Editing an antibody against a LexA family regulator

The starting design is an antibody Fv modelled against a LexA family transcriptional regulator from Chitinophagaceae. The structures are all computed, and every verdict on binding is a prediction drawn from the modelled interface, not a measurement.

Target: MDARDYFSPAGNEDRALPASLEAVDESTMGIDLNEQLIRNKAATFFMRVNSDAMSGAGIQEGDVVIVDRSLPPSSGKVVIASVNGELLIRRLEKQGTHGARLVPASKLAPIALDHFSEKMIWGVVTYVIHHV

Starting design: VH: DVQLQESGPSLVKPSQTLSLTCSVTGDSRLYVFWSWIRKFPGNRLEYMGYVLGKNLPFYNPSLKSRISITRDTSKNQYYLDLNSVTTEDTATYYCANDDELYWGQGTLVTVSA VL: DIVLTQSPATLSVTPGNSVSLSCRASQSVDDLLHWYQQKSHESPRLLIKFADELDSGIPSRFSGSGSGTDFTLSINSVETEDFGMYFCQQTLRTIDTFGGGTKLEIK

Predicted complex (target, then binder):
Amino acid sequence: MDARDYFSPAGNEDRALPASLEAVDESTMGIDLNEQLIRNKAATFFMRVNSDAMSGAGIQEGDVVIVDRSLPPSSGKVVIASVNGELLIRRLEKQGTHGARLVPASKLAPIALDHFSEKMIWGVVTYVIHHV
Amino acid sequence: DVQLQESGPSLVKPSQTLSLTCSVTGDSRLYVFWSWIRKFPGNRLEYMGYVLGKNLPFYNPSLKSRISITRDTSKNQYYLDLNSVTTEDTATYYCANDDELYWGQGTLVTVSA
Amino acid sequence: DIVLTQSPATLSVTPGNSVSLSCRASQSVDDLLHWYQQKSHESPRLLIKFADELDSGIPSRFSGSGSGTDFTLSINSVETEDFGMYFCQQTLRTIDTFGGGTKLEIK
Repeated sequence: MDARDYFSPAGNEDRALPASLEAVDESTMGIDLNEQLIRNKAATFFMRVNSDAMSGAGIQEGDVVIVDRSLPPSSGKVVIASVNGELLIRRLEKQGTHGARLVPASKLAPIALDHFSEKMIWGVVTYVIHHV
Repeated sequence: DVQLQESGPSLVKPSQTLSLTCSVTGDSRLYVFWSWIRKFPGNRLEYMGYVLGKNLPFYNPSLKSRISITRDTSKNQYYLDLNSVTTEDTATYYCANDDELYWGQGTLVTVSA
Repeated sequence: DIVLTQSPATLSVTPGNSVSLSCRASQSVDDLLHWYQQKSHESPRLLIKFADELDSGIPSRFSGSGSGTDFTLSINSVETEDFGMYFCQQTLRTIDTFGGGTKLEIK
């Protein structure tokens, strides 16, 4: 009998629950996503993704992203940035003291940002809500 | 090149809302940071906030919830609303564009009973 | 908040002489430091952007230098139309801050 074919999700225990899954919070009756996901409600916005530029990072066209405008934009964060009159979703990569790049997770080319300012970054993406 | 022009009342009573309009002329199609700055008596400047694109505002925390900046792209205008003013809000108000550091001519607003 | 401290507060100069104005930031602003001239009852006039880039139409007697925390505006051979207020602005953070200004006046 293959253990992968047999579950006991009712808390039966040591039999075959895959190591790849576990309950998030067994001590709480429910999860309030606003409480769990939103650090600063007044600075938090929900935005629909309208491109595949970040598809390699698991952010697909049609997804909803949670954007926190109170977070400082640091290197490595996925951000909403303003470039040439457009809002783009990209990974921010800082380059030394004066430069930055907006890096896609796709075949698109990175965009160089001369004279990088935090104003160019409207907000930091903290979560993706993807409907399967 | 763009040109920015402030308009609105020059006198506002305490506790009222100060409402100003910035009219934008010229080719503004690539510009997205539309801001308000004020200069107090004594020459201190304060950056009040901006609206990014159509409706994505960011405000100086010093103004808390008193400030609203909105934009009407069909009229090529954006607006400042400052609620519950006091005499300490007396200043010259400038609209500005942060993309190219353009400034309007400024309008003096006096808050007086 | 990034505090910009300008010195001196007032600078008296005879036309034809050269001057330098200082702007010091409380923390690095990289090169996102801009210089303005403002005369009475006028809007600010951009002189130098990004620490050292002369704005279009500004006379070459104006120049800027510095990066990080220490910035200088230089006026080579001051002319009578140069008298007025000068201030710096940082645009690194989402909320700009401005220096207190230097008044350039005739000696």

Residues are numbered sequentially along each chain. Heavy-chain CDR-H2 lies against the target's S82, L87 and W122 and reaches R69, while the light-chain loops follow the target from H115 to E118. Heavy-chain D98 and light-chain D96 form salt bridges with the target's K119.

Light-chain T91, in CDR-L3, hydrogen-bonds through its backbone to the target's S117. Does the T91D variant hold onto the target as well as the start? Yes, and it is predicted to hold even better, so the edit stays. D91 keeps the backbone bond. On the heavy chain, R29 and Y31 gain contact with the target's G85 and Y31 bonds to S82, while Y47 lets go of K119 and F58 of R69. Extra negative charge near K119 may help, though D91 forms no salt bridge here.

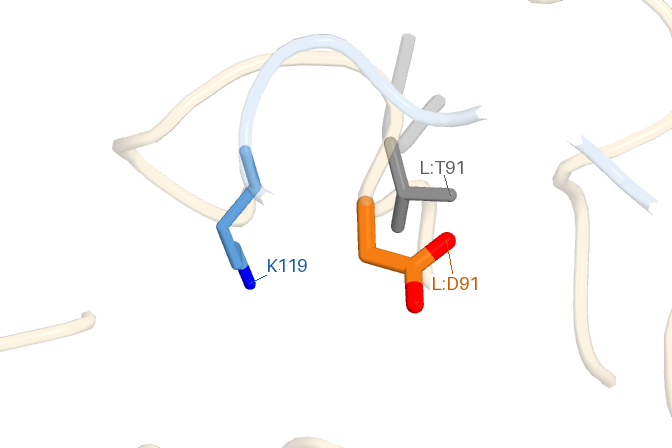
Light-chain T91D near the target's K119, with the old side chain gray, the new one orange and target residues blue. Each close-up shows one of several predicted models, with close polar atoms joined by dashes; the discussion ignores those that don't recur across predictions.

Heavy-chain L52, in CDR-H2, rests against the target's W122. Is the L52F variant a weaker or stronger partner? Weaker, the prediction says, so leucine stays. The ring reaches S82 and L87 as well as W122, but heavy-chain Y31 loses its packing against the target's G85 and E86. The larger residue may win its contacts at a neighbor's expense.

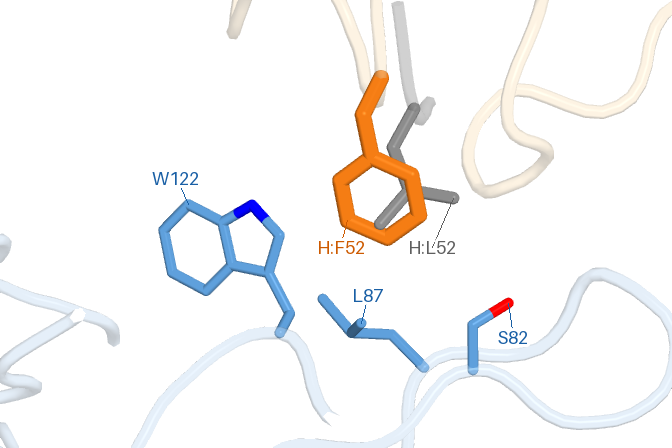
Heavy-chain L52F with the target's S82, L87 and W122.

Heavy-chain Y31, in CDR-H1, covers the target's G85, E86 and L87 and makes backbone hydrogen bonds with S82 and G85. Light-chain D30 grazes the target's T97 and H98, and light-chain R93 forms a salt bridge with its E118. Would heavy-chain Y31K with light-chain D30E and R93L hurt the grip? Yes, predicted binding weakens greatly, and all three are dropped. K31 finds no stable contact, L93 touches E118 without the charge pairing, and E30 remains peripheral. Losing the ring or the salt bridge could be responsible, but this design cannot separate them.

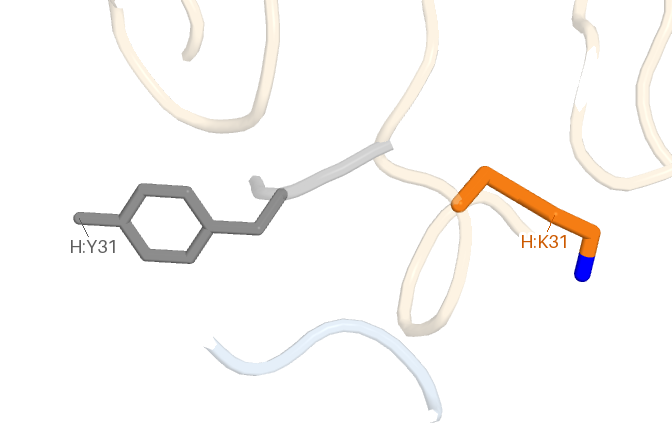
Heavy-chain Y31K, with the old binder laid onto the new pose and no target residue close enough to draw.

In heavy-chain CDR-H2, Y50 hydrogen-bonds to the target's R69, Y50 and L56 both lean on W122, and F58 only brushes R69. Do Y50F, L56M and F58D together tend to improve or spoil binding? They are predicted to improve it, and all three are kept. F50 gives up the hydrogen bond but stays on W122, M56 spreads across M47, L87 and W122, and D58 forms a salt bridge with R69. The trio plausibly sorts the loop's chemistry, putting an acid at the arginine and nonpolar groups on the hydrophobic patch, though no single edit can take the credit.

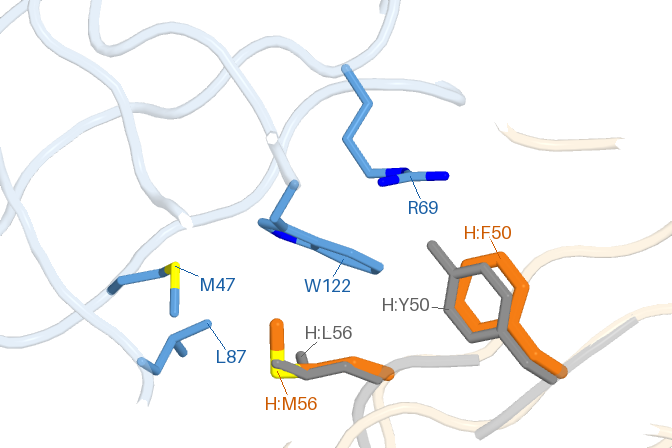
Heavy-chain L56M and Y50F with the target's M47, R69, L87 and W122.

Heavy-chain P57, in the same loop, makes only glancing contact with the target's W122. Does P57Q cost anything in binding? No, it brings a predicted gain and joins the best design so far. Q57 is just as marginal a contact, but heavy-chain Y47 regains its hydrogen bond to the target's K119, while Y31 loses its backbone bond to G85. Removing proline's constraint may let the loop settle better.

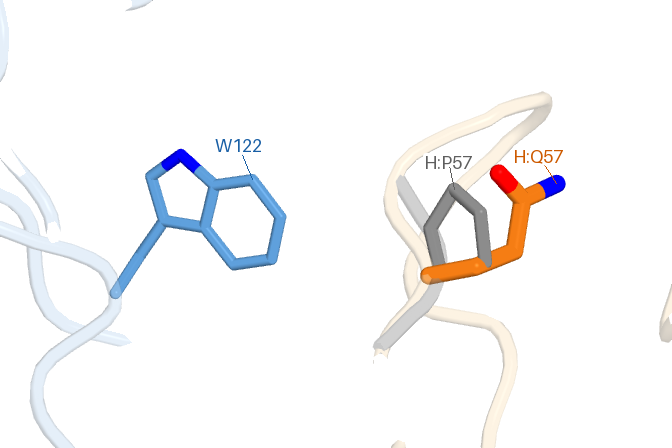
Heavy-chain P57Q beside the target's W122.

Heavy-chain Y31 still lies across the target's G85, E86 and L87, with a backbone bond to S82. Would one anticipate the Y31F variant binding less well than the best design so far? No, comparable binding is expected, and tyrosine is retained. F31 makes the same contacts, which suggests that the hydroxyl adds little.

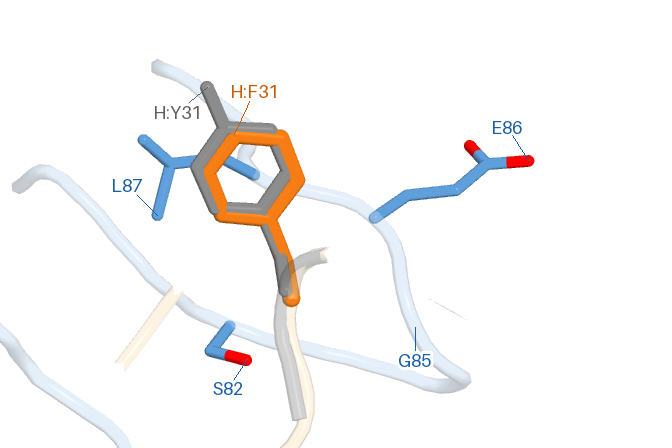
Heavy-chain Y31F with the target's S82, G85, E86 and L87.

With heavy-chain Y31N replacing that same ring over G85 to L87, does the design hold on as well as before? No, it is predicted to hold less well, so tyrosine stays. N31 keeps the bond to S82 and touches E86 and L87, but no longer covers G85. A broad aromatic face probably fits over the glycine in a way that a small amide cannot.

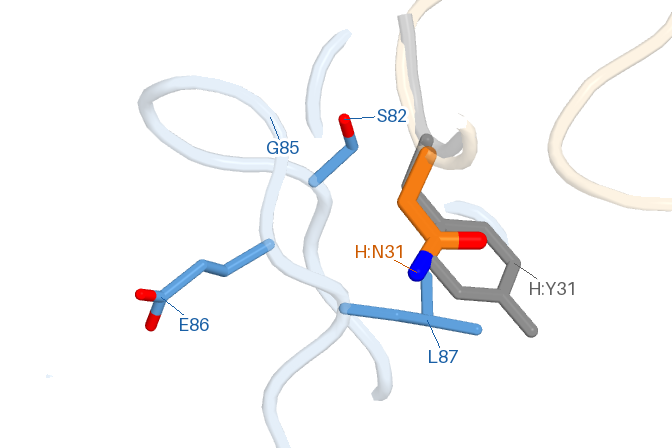
Heavy-chain Y31N with the target's S82, G85, E86 and L87.

Heavy-chain L52 now sits against the target's S82. Is the L52R variant a weaker or stronger partner? Much weaker, by prediction, and it is set aside. R52 hydrogen-bonds to S82, and light-chain D91 gains a salt bridge with the target's K119, but heavy-chain Y31 and F33 lose their contacts with S82. As with phenylalanine, a larger side chain seems to disturb CDR-H1, and a charge beside the hydrophobic patch may add to the penalty.

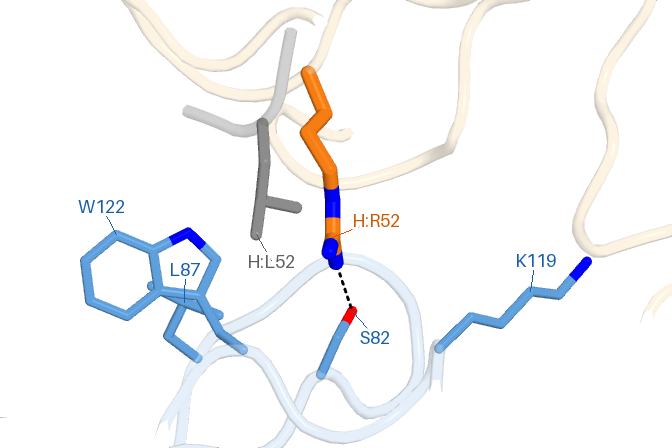
Heavy-chain L52R with the target's S82, L87, K119 and W122.

Light-chain F50, in CDR-L2, lies against the target's H115. Would F50R hurt the grip? Yes, modelled binding falls sharply, so phenylalanine stays. R50 still touches H115, while light-chain D31 loses contact with the target's H98. An aromatic ring may suit the histidine better than a flexible cation does, though the contacts hardly explain so large a drop.

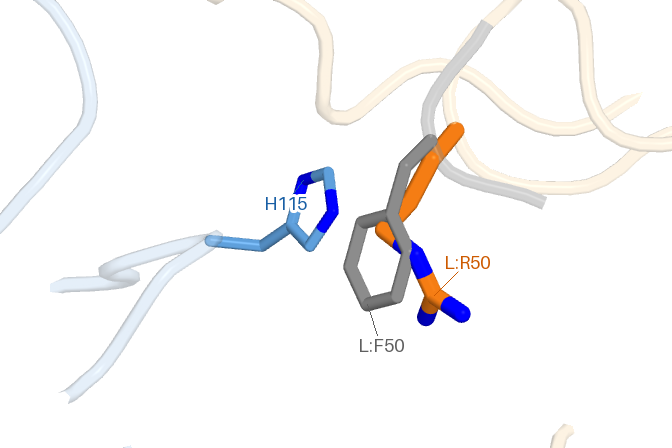
Light-chain F50R against the target's H115.

Heavy-chain V32 skims the target's G85, light-chain D30 skims T97 and H98, and light-chain L32 nestles against H115, F116 and S117. Do heavy-chain V32I and light-chain D30F and L32I together tend to improve or spoil binding? They are predicted to spoil it badly, and none is kept. The modelled complex is too uncertain to read contacts from, so the cause is unknown.

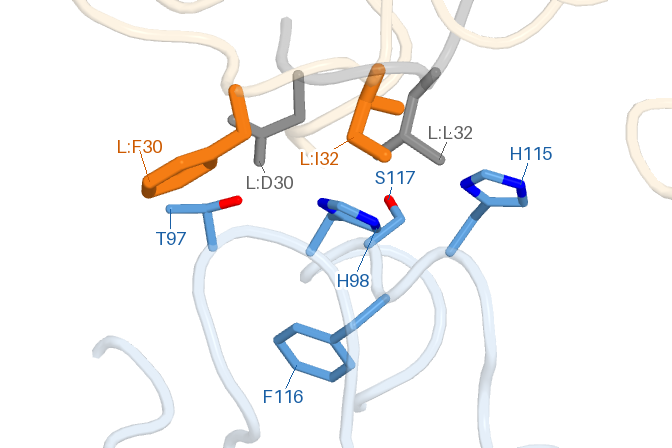
Light-chain L32I and D30F with the target's T97, H98, H115, F116 and S117.

On the heavy chain, R29 touches the target's G85, F50 rests on W122, and D58 pairs with R69. Do R29S, F50Y and D58T together cost anything? Yes, predicted binding is lost, so these edits are discarded. S29 has no lasting contact, and Y50 packs against K119 instead of W122. Y50, T58 and the backbone of heavy-chain Q57 all hydrogen-bond to R69. These neutral bonds may not make up for the lost salt bridge and packing, but the edits were not tested separately.

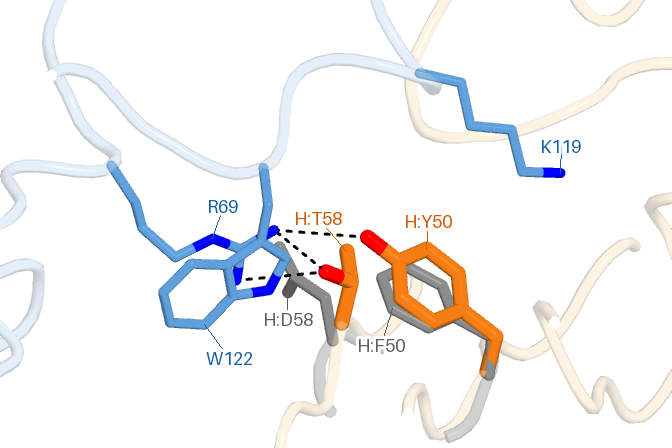
Heavy-chain F50Y and D58T with the target's R69, K119 and W122.

Light-chain D30, in CDR-L1, remains at the fringe of the target's T97 and H98. Would one anticipate weaker binding from D30R? No, the prediction is about level, and aspartate stays. R30 hydrogen-bonds to the target's backbone at T97 and F116. At the rim, such bonds may merely replace bonds to water.

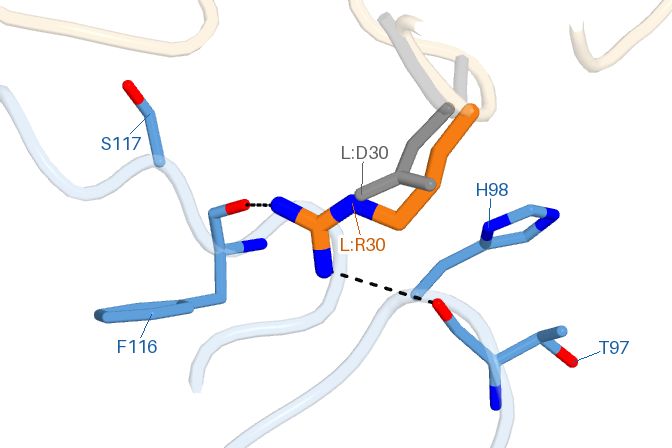
Light-chain D30R with the target's T97, H98, F116 and S117.

Light-chain E53, in CDR-L2, hydrogen-bonds to the target's H115. Does the E53D variant hold on as well as before? Yes, it is predicted to hold about as well, and glutamate is retained. The shorter acid makes no steady contact, and heavy-chain Y47 loses its bond to the target's K119, suggesting that neither bond carries much weight.

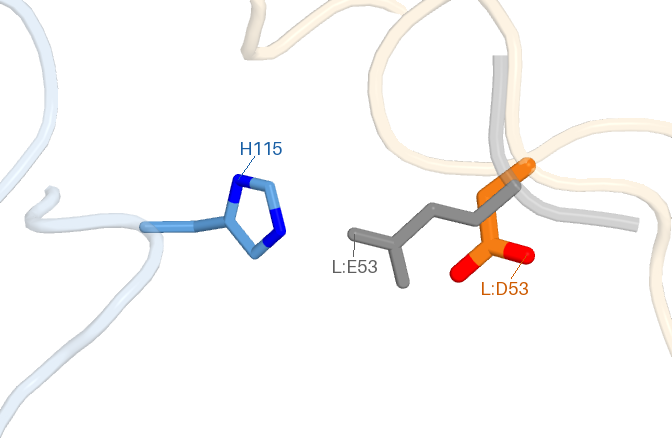
Light-chain E53D near the target's H115.

Heavy-chain Q57 just reaches the target's W122. Is the Q57F variant a weaker or stronger partner? Neither, according to the prediction, so glutamine stays. F57 also only grazes W122, and heavy-chain Y47 again releases the target's K119. That such different residues fare alike suggests the earlier gain came from removing proline.

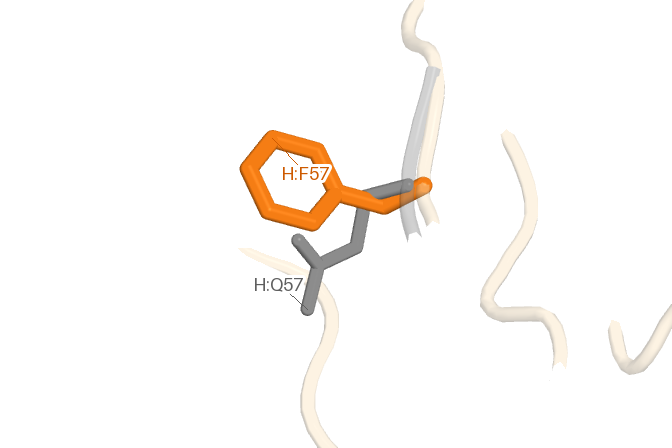
Heavy-chain Q57F, with no target residue close enough to draw.

The best design overall carries light-chain T91D and heavy-chain Y50F, L56M, P57Q and F58D. It is predicted to bind far better than the start, and its interface is modelled with confidence.

Final design: VH: DVQLQESGPSLVKPSQTLSLTCSVTGDSRLYVFWSWIRKFPGNRLEYMGFVLGKNMQDYNPSLKSRISITRDTSKNQYYLDLNSVTTEDTATYYCANDDELYWGQGTLVTVSA VL: DIVLTQSPATLSVTPGNSVSLSCRASQSVDDLLHWYQQKSHESPRLLIKFADELDSGIPSRFSGSGSGTDFTLSINSVETEDFGMYFCQQDLRTIDTFGGGTKLEIK

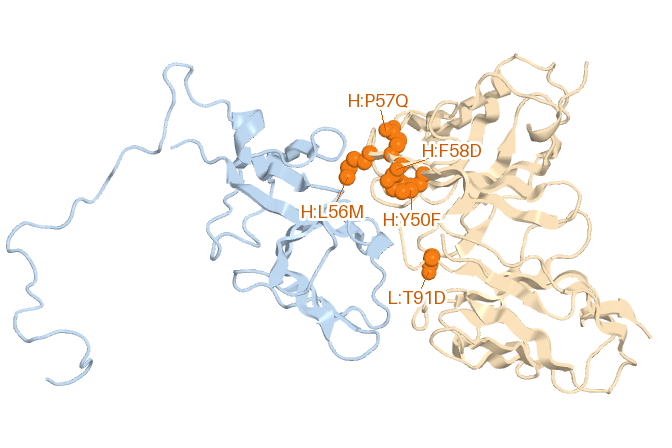
The whole final complex, with the target pale blue, the binder pale orange and side chains that differ from the start shown as orange spheres.

What does this target want from a binder? On the heavy chain, the predictions favor an aromatic ring at 31 over the target's G85 to L87, leucine at 52, and glutamine or phenylalanine rather than proline at 57. They favor F50, M56 and D58 as a set, giving nonpolar cover to the target's M47, L87 and W122 and an acid to R69. On the light chain, they favor aspartate at 91 and phenylalanine at 50, against the target's H115. Heavy-chain D98 and light-chain D96 pair with the target's K119 in the final model, and light-chain L32 and L92 line the stretch from H115 to E118, though none was tested alone.

The predictions argue against bulkier residues at heavy-chain 52, a small polar residue at heavy-chain 31 and arginine at light-chain 50. Light-chain 30 and 53 tolerate the single changes tried, and extra hydrogen bonds alone are no reason to expect tighter binding.